# A helical minibinder on an ankyrin repeat surface

The surface covered by this binder is a stretch of neighboring helices on an ankyrin repeat domain-containing protein from Burkholderiaceae. Aromatic and aliphatic side chains lie exposed there among serines and charged residues. The binder is a 69-residue miniprotein. All structures and binding outcomes described here come from computation, and none has been measured.

Target sequence: MTTANLASNALTAHPLFAALMDSTDFESISTLLRGTRGDERKAFLATTDSNGDTALIKAVKAAPWKVASGLMTIGADVNATNREGRTALHYAVERATTSGEDVNRDWLVGLLIARNASVTIPDNTGTTAYDLLAAAGYNKLSKLTLAA

Starting binder sequence: SIIARRRLARLSGQIAVLERRKKRLERKLKDPKLDSDEEYLRLVKEHESVMWRIGGKRAEMKEIRKENQ

Modelled complex:
């Protein structure tokens, strides 16, 4: 592994990302977000891991929806793609269409789309978030919320 | 201080208004008659905004209390 790979993993070591992933409420997230702005904020939002995941993509994969919401609030690129060509919305839809009662996943799809996430960006296999929703039988977003 | 207490009271009143608005939005989002994706997304975004405003004001109150210990 090279110096370039260490730079492409900078996100997982970034103190702001670690603190955000530990946050459980909007008050804590608000406090953290007030602590970063300008160039520091832009640099954080541009930082990725070895898969090209931004903070937003990683939060959508594994964190409560409040973290993803906070990242979008401070200007995360909602349509950024990782090395698989996938956006946060691809992962949010997969998370939402898995069986279970995780209300956080239902909110994520709606929040991303409300923040202008594109349902039509294809990943490296040509698959869009729209395709994933249709394959799961979801023809109304409001029905995701009621299932929770 | 009297100034800090007045600021805290103002923030608390603002939070109470936002909490009532949050509850109204949550009722609308859970309404089985809601069948418009456009209205759903509008309500989701409004609810998110209200939640952030509440969180921000609570964080501000915490800083005021810390500064006036």

At the start, the binder's second helix makes most of the contact, running from target L141 past W107 and L111 to F26 and R34. The first helix reaches target W107, and the connecting loop lies against target K140 and S142. Each design below is made from the running best and compared with it.

## The loop and the ends of the second helix

The first design, D35->E in the binder's loop, is predicted to be deleterious and is not kept. D35 forms a backbone hydrogen bond with target K140, whereas the glutamate variant cannot be placed reliably on the target. Since the charge is unchanged, the shorter side chain may matter for the shape of the loop.

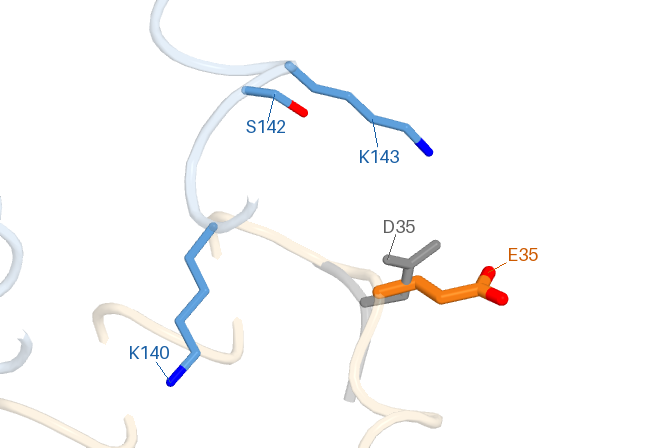
Binder D35->E near target K140, S142 and K143, with the old side chain in gray, the new one in orange and target residues in blue. Throughout, dashed lines are the polar contacts of just the one model drawn; the text goes by what most predictions agree on, which may be fewer bonds.

S49->D/E60->D, both in the second helix, is computed to be favorable and becomes the running best. Position 49 has no persistent target contact before or after. E60 has none either, but D60 forms a salt bridge with target R34. That pairing could explain the gain, although neither mutation is tested alone.

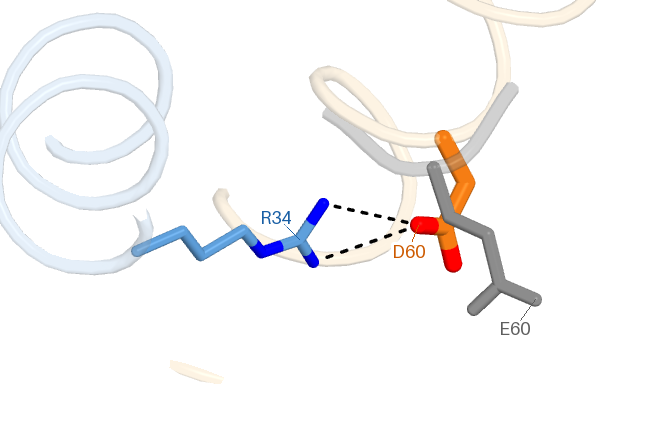
Binder E60->D beside target R34.

For R5->E/D37->G/E38->R/Y40->F, the predicted effect is beneficial, and all four mutations are carried forward. Binder Y40 lies against target L141, S142 and T145, while F40 sits among D106, W107, K140 and L144. G37 gives up the aspartate's contacts with target K140 and L141 and only grazes L144. R38 brushes target A147, and position 5, in the first helix, stays out of the interface. Binder L41 also exchanges target L141 for L144, and the loop releases S142, so this end of the binder appears to settle differently.

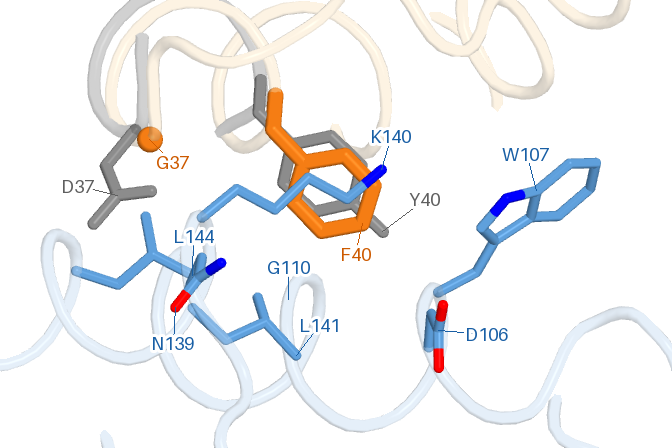
Binder Y40->F and D37->G with target D106, W107, K140, L141 and L144.

## The nonpolar patch around target I113

L29->I/L41->R/A59->S/K62->E is computed to be strongly unfavorable and is set aside. In the running best, binder L29 touches target W107, L41 covers G110, I113, A114 and L144, and A59 and K62 make only glancing contact near E27. The variant yields no dependable model of the complex. A charge on the nonpolar patch under L41 is a plausible cause, but the other mutations may contribute.

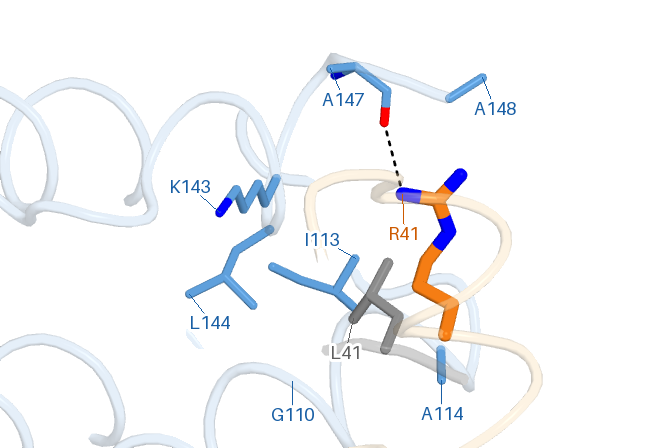
Binder L41->R with target G110, I113, A114 and L144.

On its own, L41->W is predicted to be highly deleterious, so leucine stays. The tryptophan retains target G110, I113 and L144 but trades A114 for K143. Its binder neighbor F40 loses target D106 and W107, which suggests that the large ring is accommodated at the expense of nearby packing.

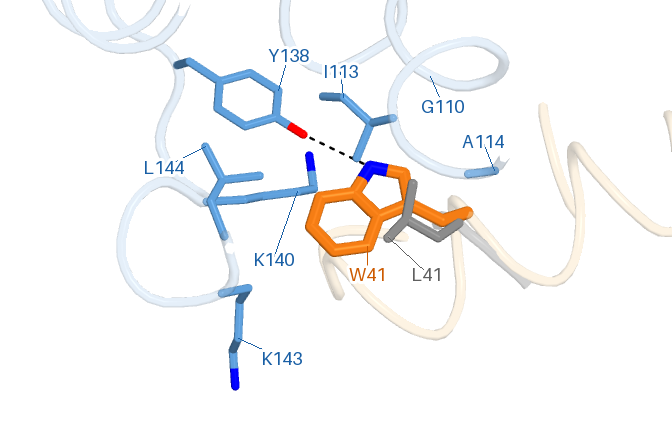
Binder L41->W with target G110, I113, A114, K143 and L144.

## The middle of the interface, near target R115

E48->S, midway along the second helix, is predicted to be beneficial and joins the running best. E48 has a hydrogen bond to target S69, a salt bridge to R115 and contact with L111. Serine keeps all these partners, now meeting R115 through a hydrogen bond, while binder D49 takes up the salt bridge. Binder V44 gains target G110, and W52 gains S30 while losing I29, G70 and its hydrogen bond to S69. The smaller polar residue may let the helix seat more closely.

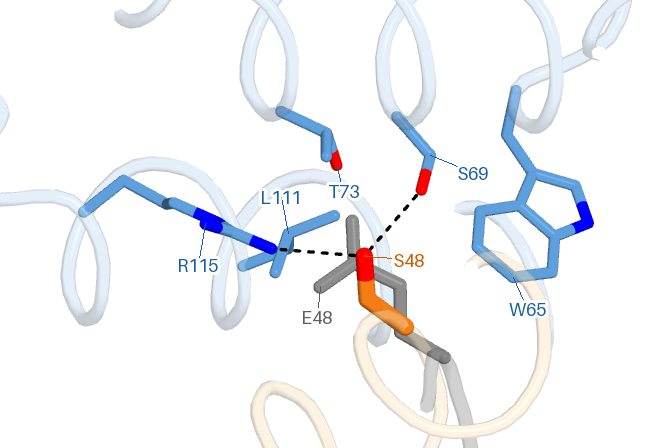
Binder E48->S with target W65, S69, T73, L111 and R115.

With V44->T/K45->E, the computed result is strongly unfavorable, and the running best stands. Threonine touches the same target residues as valine: W107, G110 and L111. E45 stays against target A114 and replaces a like-charge approach to R115 with a salt bridge, but binder S48 loses its hydrogen bond to R115 and W52 leaves target R34. Burying a hydroxyl at position 44, or drawing R115 away from S48, may cost more than the new ion pair returns.

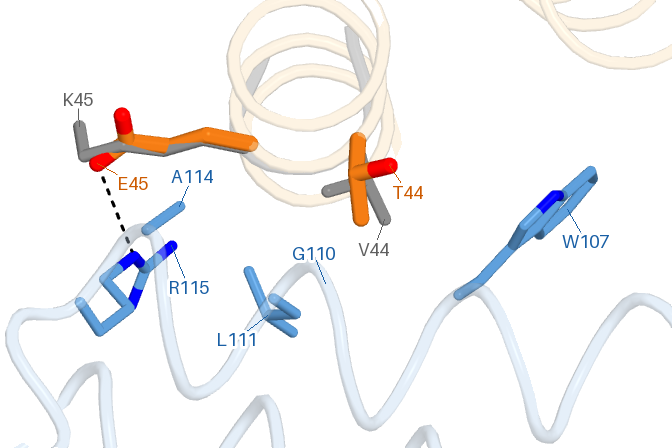
Binder V44->T/K45->E with target W107, G110, L111, A114 and R115.

## Target W107 and the adjoining helical face

E26->H/F40->Y/L41->Y/D49->E is predicted to be markedly deleterious and is dropped. In the first helix, H26 loses the contact that E26 makes with target W107. Y40 retains only K140 of the phenylalanine's partners, and the salt bridge from position 49 to target R115 fades to a slight contact. Y41 gains a hydrogen bond to target Y138 but leaves L144. The losses are too widespread to assign to one mutation.

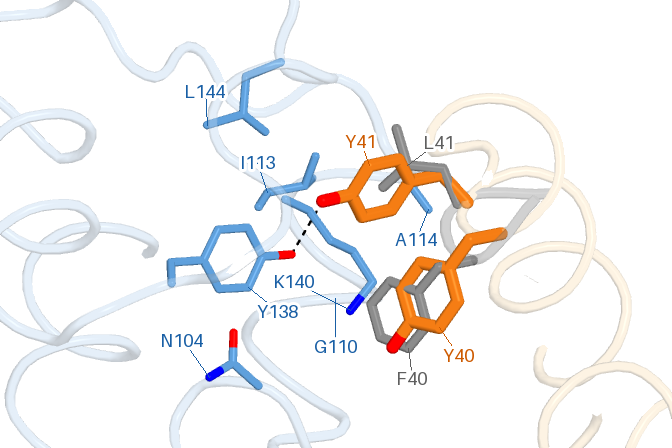
Binder L41->Y and F40->Y with target G110, I113, A114, Y138, K140 and L144.

The design E26->Y/F40->L/K45->Y/D49->P is computed to be very unfavorable and is not adopted. The original residues engage target W107, A114 and R115, among others, and their replacements leave the binder's placement uncertain. Proline lacks the amide hydrogen that a helix uses for backbone bonding, so P49 is one suspect.

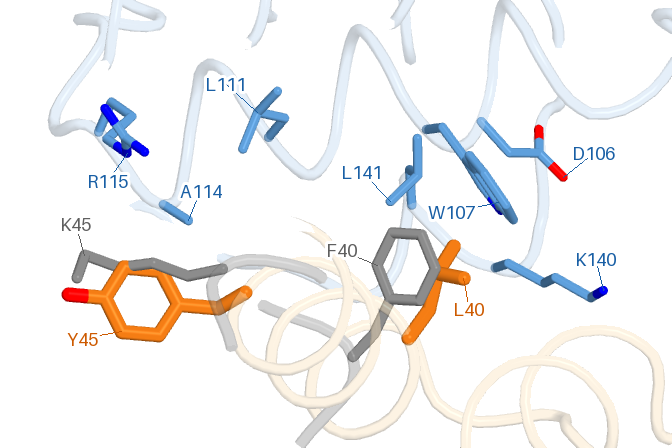
Binder F40->L and K45->Y with target D106, W107, A114, R115 and K140.

F40->Y alone restores the starting residue and is predicted to be strongly deleterious, so F40 remains. Tyrosine keeps target W107 and L144 but loses D106, G110 and K140. Farther away, binder K30 leaves target W107, V44 leaves G110, and S48 loses its hydrogen bond to R115. The side chains differ only by a hydroxyl, which this site apparently accommodates poorly. This supports a role for Y40->F in the earlier gain.

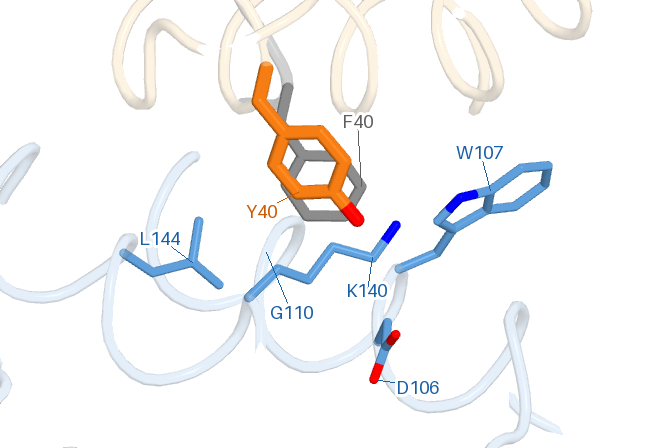
Binder F40->Y with target D106, W107, G110, K140 and L144.

At the next position, L41->F is computed to be highly unfavorable and is discarded. The ring holds target G110, I113 and L144 but touches L141 in place of A114. A new salt bridge between binder K62 and target E27 does not compensate. As with tryptophan, a flat aromatic group seems to fit this patch less well than branched leucine.

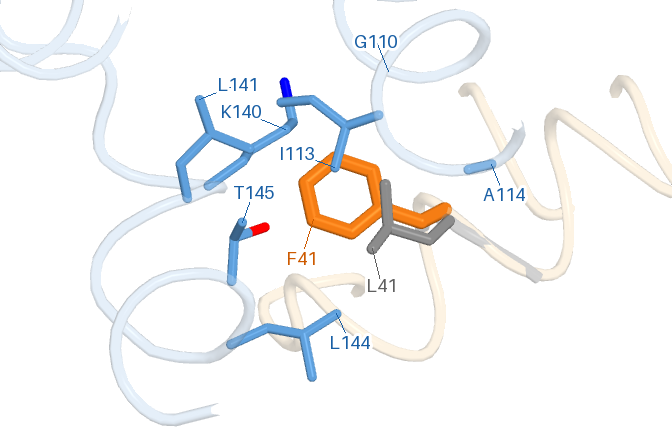
Binder L41->F with target G110, I113, A114, L141 and L144.

The prediction for H47->G, in the second helix, is strongly deleterious, and histidine is retained. H47 rests against target W65 and W107, whereas glycine scarcely reaches W107. Binder E26, K30 and F40 also lose W107, although M51 gains it. The histidine ring may organize the packing around this tryptophan, and glycine may additionally loosen the helix.

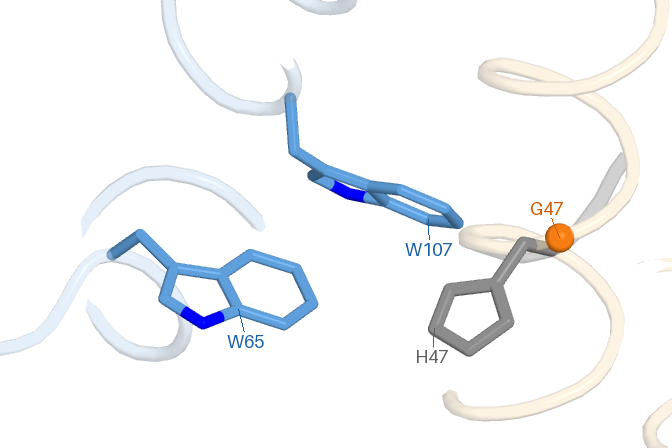
Binder H47->G with target W65 and W107.

Combining E26->G/F40->I/L41->Y/V44->Y is computed to be very unfavorable, leaving the running best unchanged. The original residues cover target W107 and the nonpolar face from G110 to L144. No trustworthy arrangement emerges for the variant, so its contacts cannot explain the result. Crowding by tyrosines on successive helical turns is one possibility.

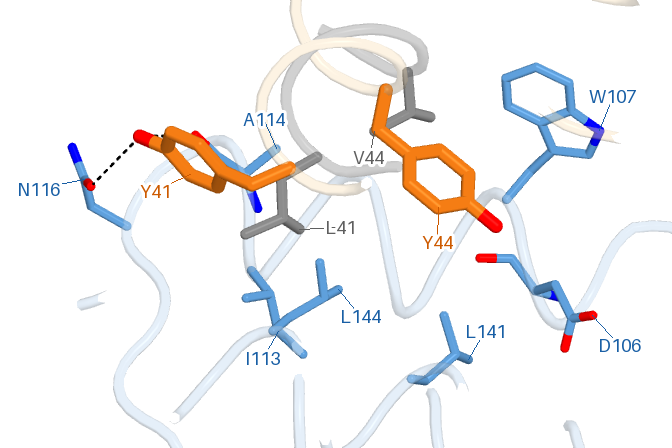
Binder L41->Y and V44->Y with target D106, W107, I113, A114 and L144.

K30->I/L41->F, with a mutation in each helix, is predicted to be severely deleterious and is not carried forward. I30 lacks the lysine's contact with target W107, and F41 covers G110, I113 and A114 without holding L144. Binder E26 also leaves W107, V44 leaves G110, and S48 loses its bond to R115. Because L41->F already fares badly alone, the effect of K30->I is unresolved.

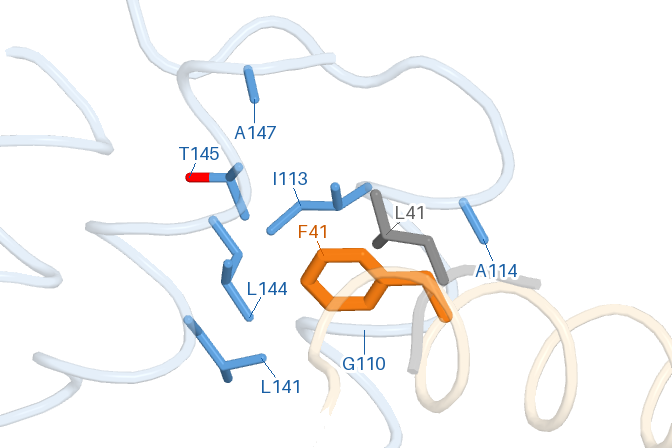
Binder L41->F with target G110, I113, A114, L144 and T145.

L41->N is computed to be unfavorable, and leucine is again kept. Of the leucine's target partners, asparagine retains only G110, while binder E26 and K30 lose W107 and V44 loses G110. An amide of similar size probably matches this nonpolar surface poorly. The penalty is smaller than for phenylalanine or tryptophan, suggesting that excess bulk costs more here than polarity does.

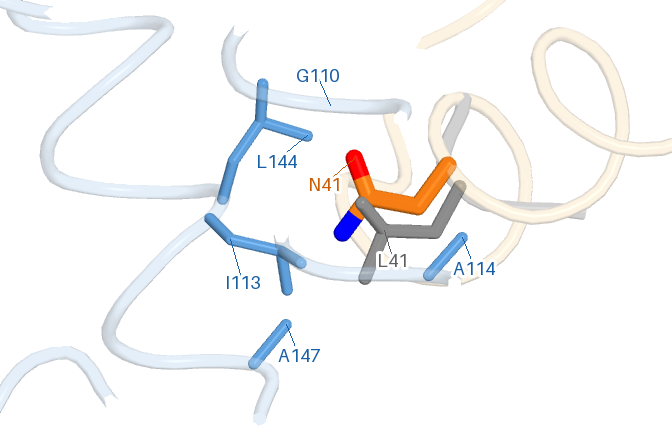
Binder L41->N with target G110, I113, A114, L144 and A147.

For F40->P, the predicted effect is strongly deleterious, and the running best is unchanged. F40 spans target D106, W107, G110, K140 and L144, but the proline variant has no well-defined position on the target. Loss of the ring and distortion of the helix could both contribute.

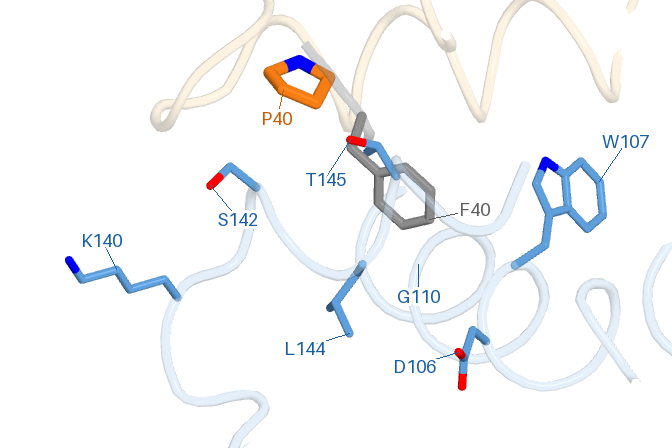
Binder F40->P with target D106, W107, G110, K140 and L144.

## The interface as a whole

The best design overall carries R5->E/D37->G/E38->R/Y40->F/E48->S/S49->D/E60->D. It is computed to be far more favorable than the start, and its interface is predicted with confidence.

Final binder sequence: SIIAERRLARLSGQIAVLERRKKRLERKLKDPKLDSGREFLRLVKEHSDVMWRIGGKRADMKEIRKENQ

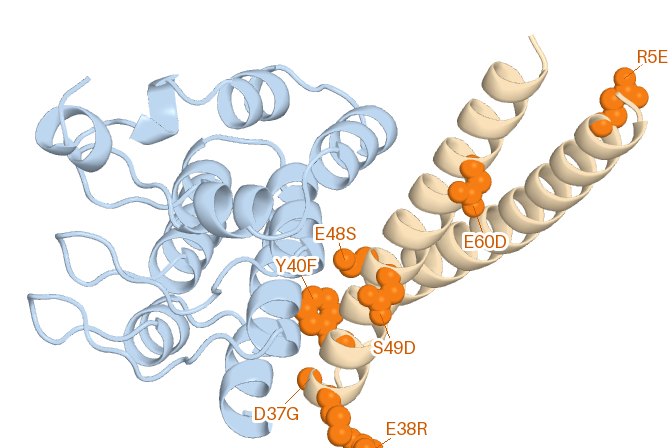
The whole final complex, with the target in pale blue, the binder in pale orange and side chains that differ from the start as orange spheres.

The predictions favor a binder that surrounds target W107 and closely fits the nonpolar face beside it. Single mutations support phenylalanine over tyrosine or proline at binder position 40, leucine over aromatic residues or asparagine at 41, and histidine over glycine at 47. Binder E26, L29, K30 and V44 complete the enclosure of W107. A small nonpolar residue appears suitable at 44, although these four positions are changed only in combinations.

Near target S69 and R115, the predictions favor a small hydrogen-bonding serine at binder position 48, with D49 supplying the negative charge. Farther along, binder M51 and W52 cover the area around target F26, and R58 meets E27, but no alternatives to them are tested. The salt bridge from binder D60 to target R34 comes and goes among the models and is not a steady part of the final interface.

The changes to avoid, by these predictions, are added bulk or polarity at positions 40 and 41, removal of the ring at 47, and probably proline within the second helix. A new salt bridge or hydrogen bond is not enough to improve a modelled design when the fit around it deteriorates.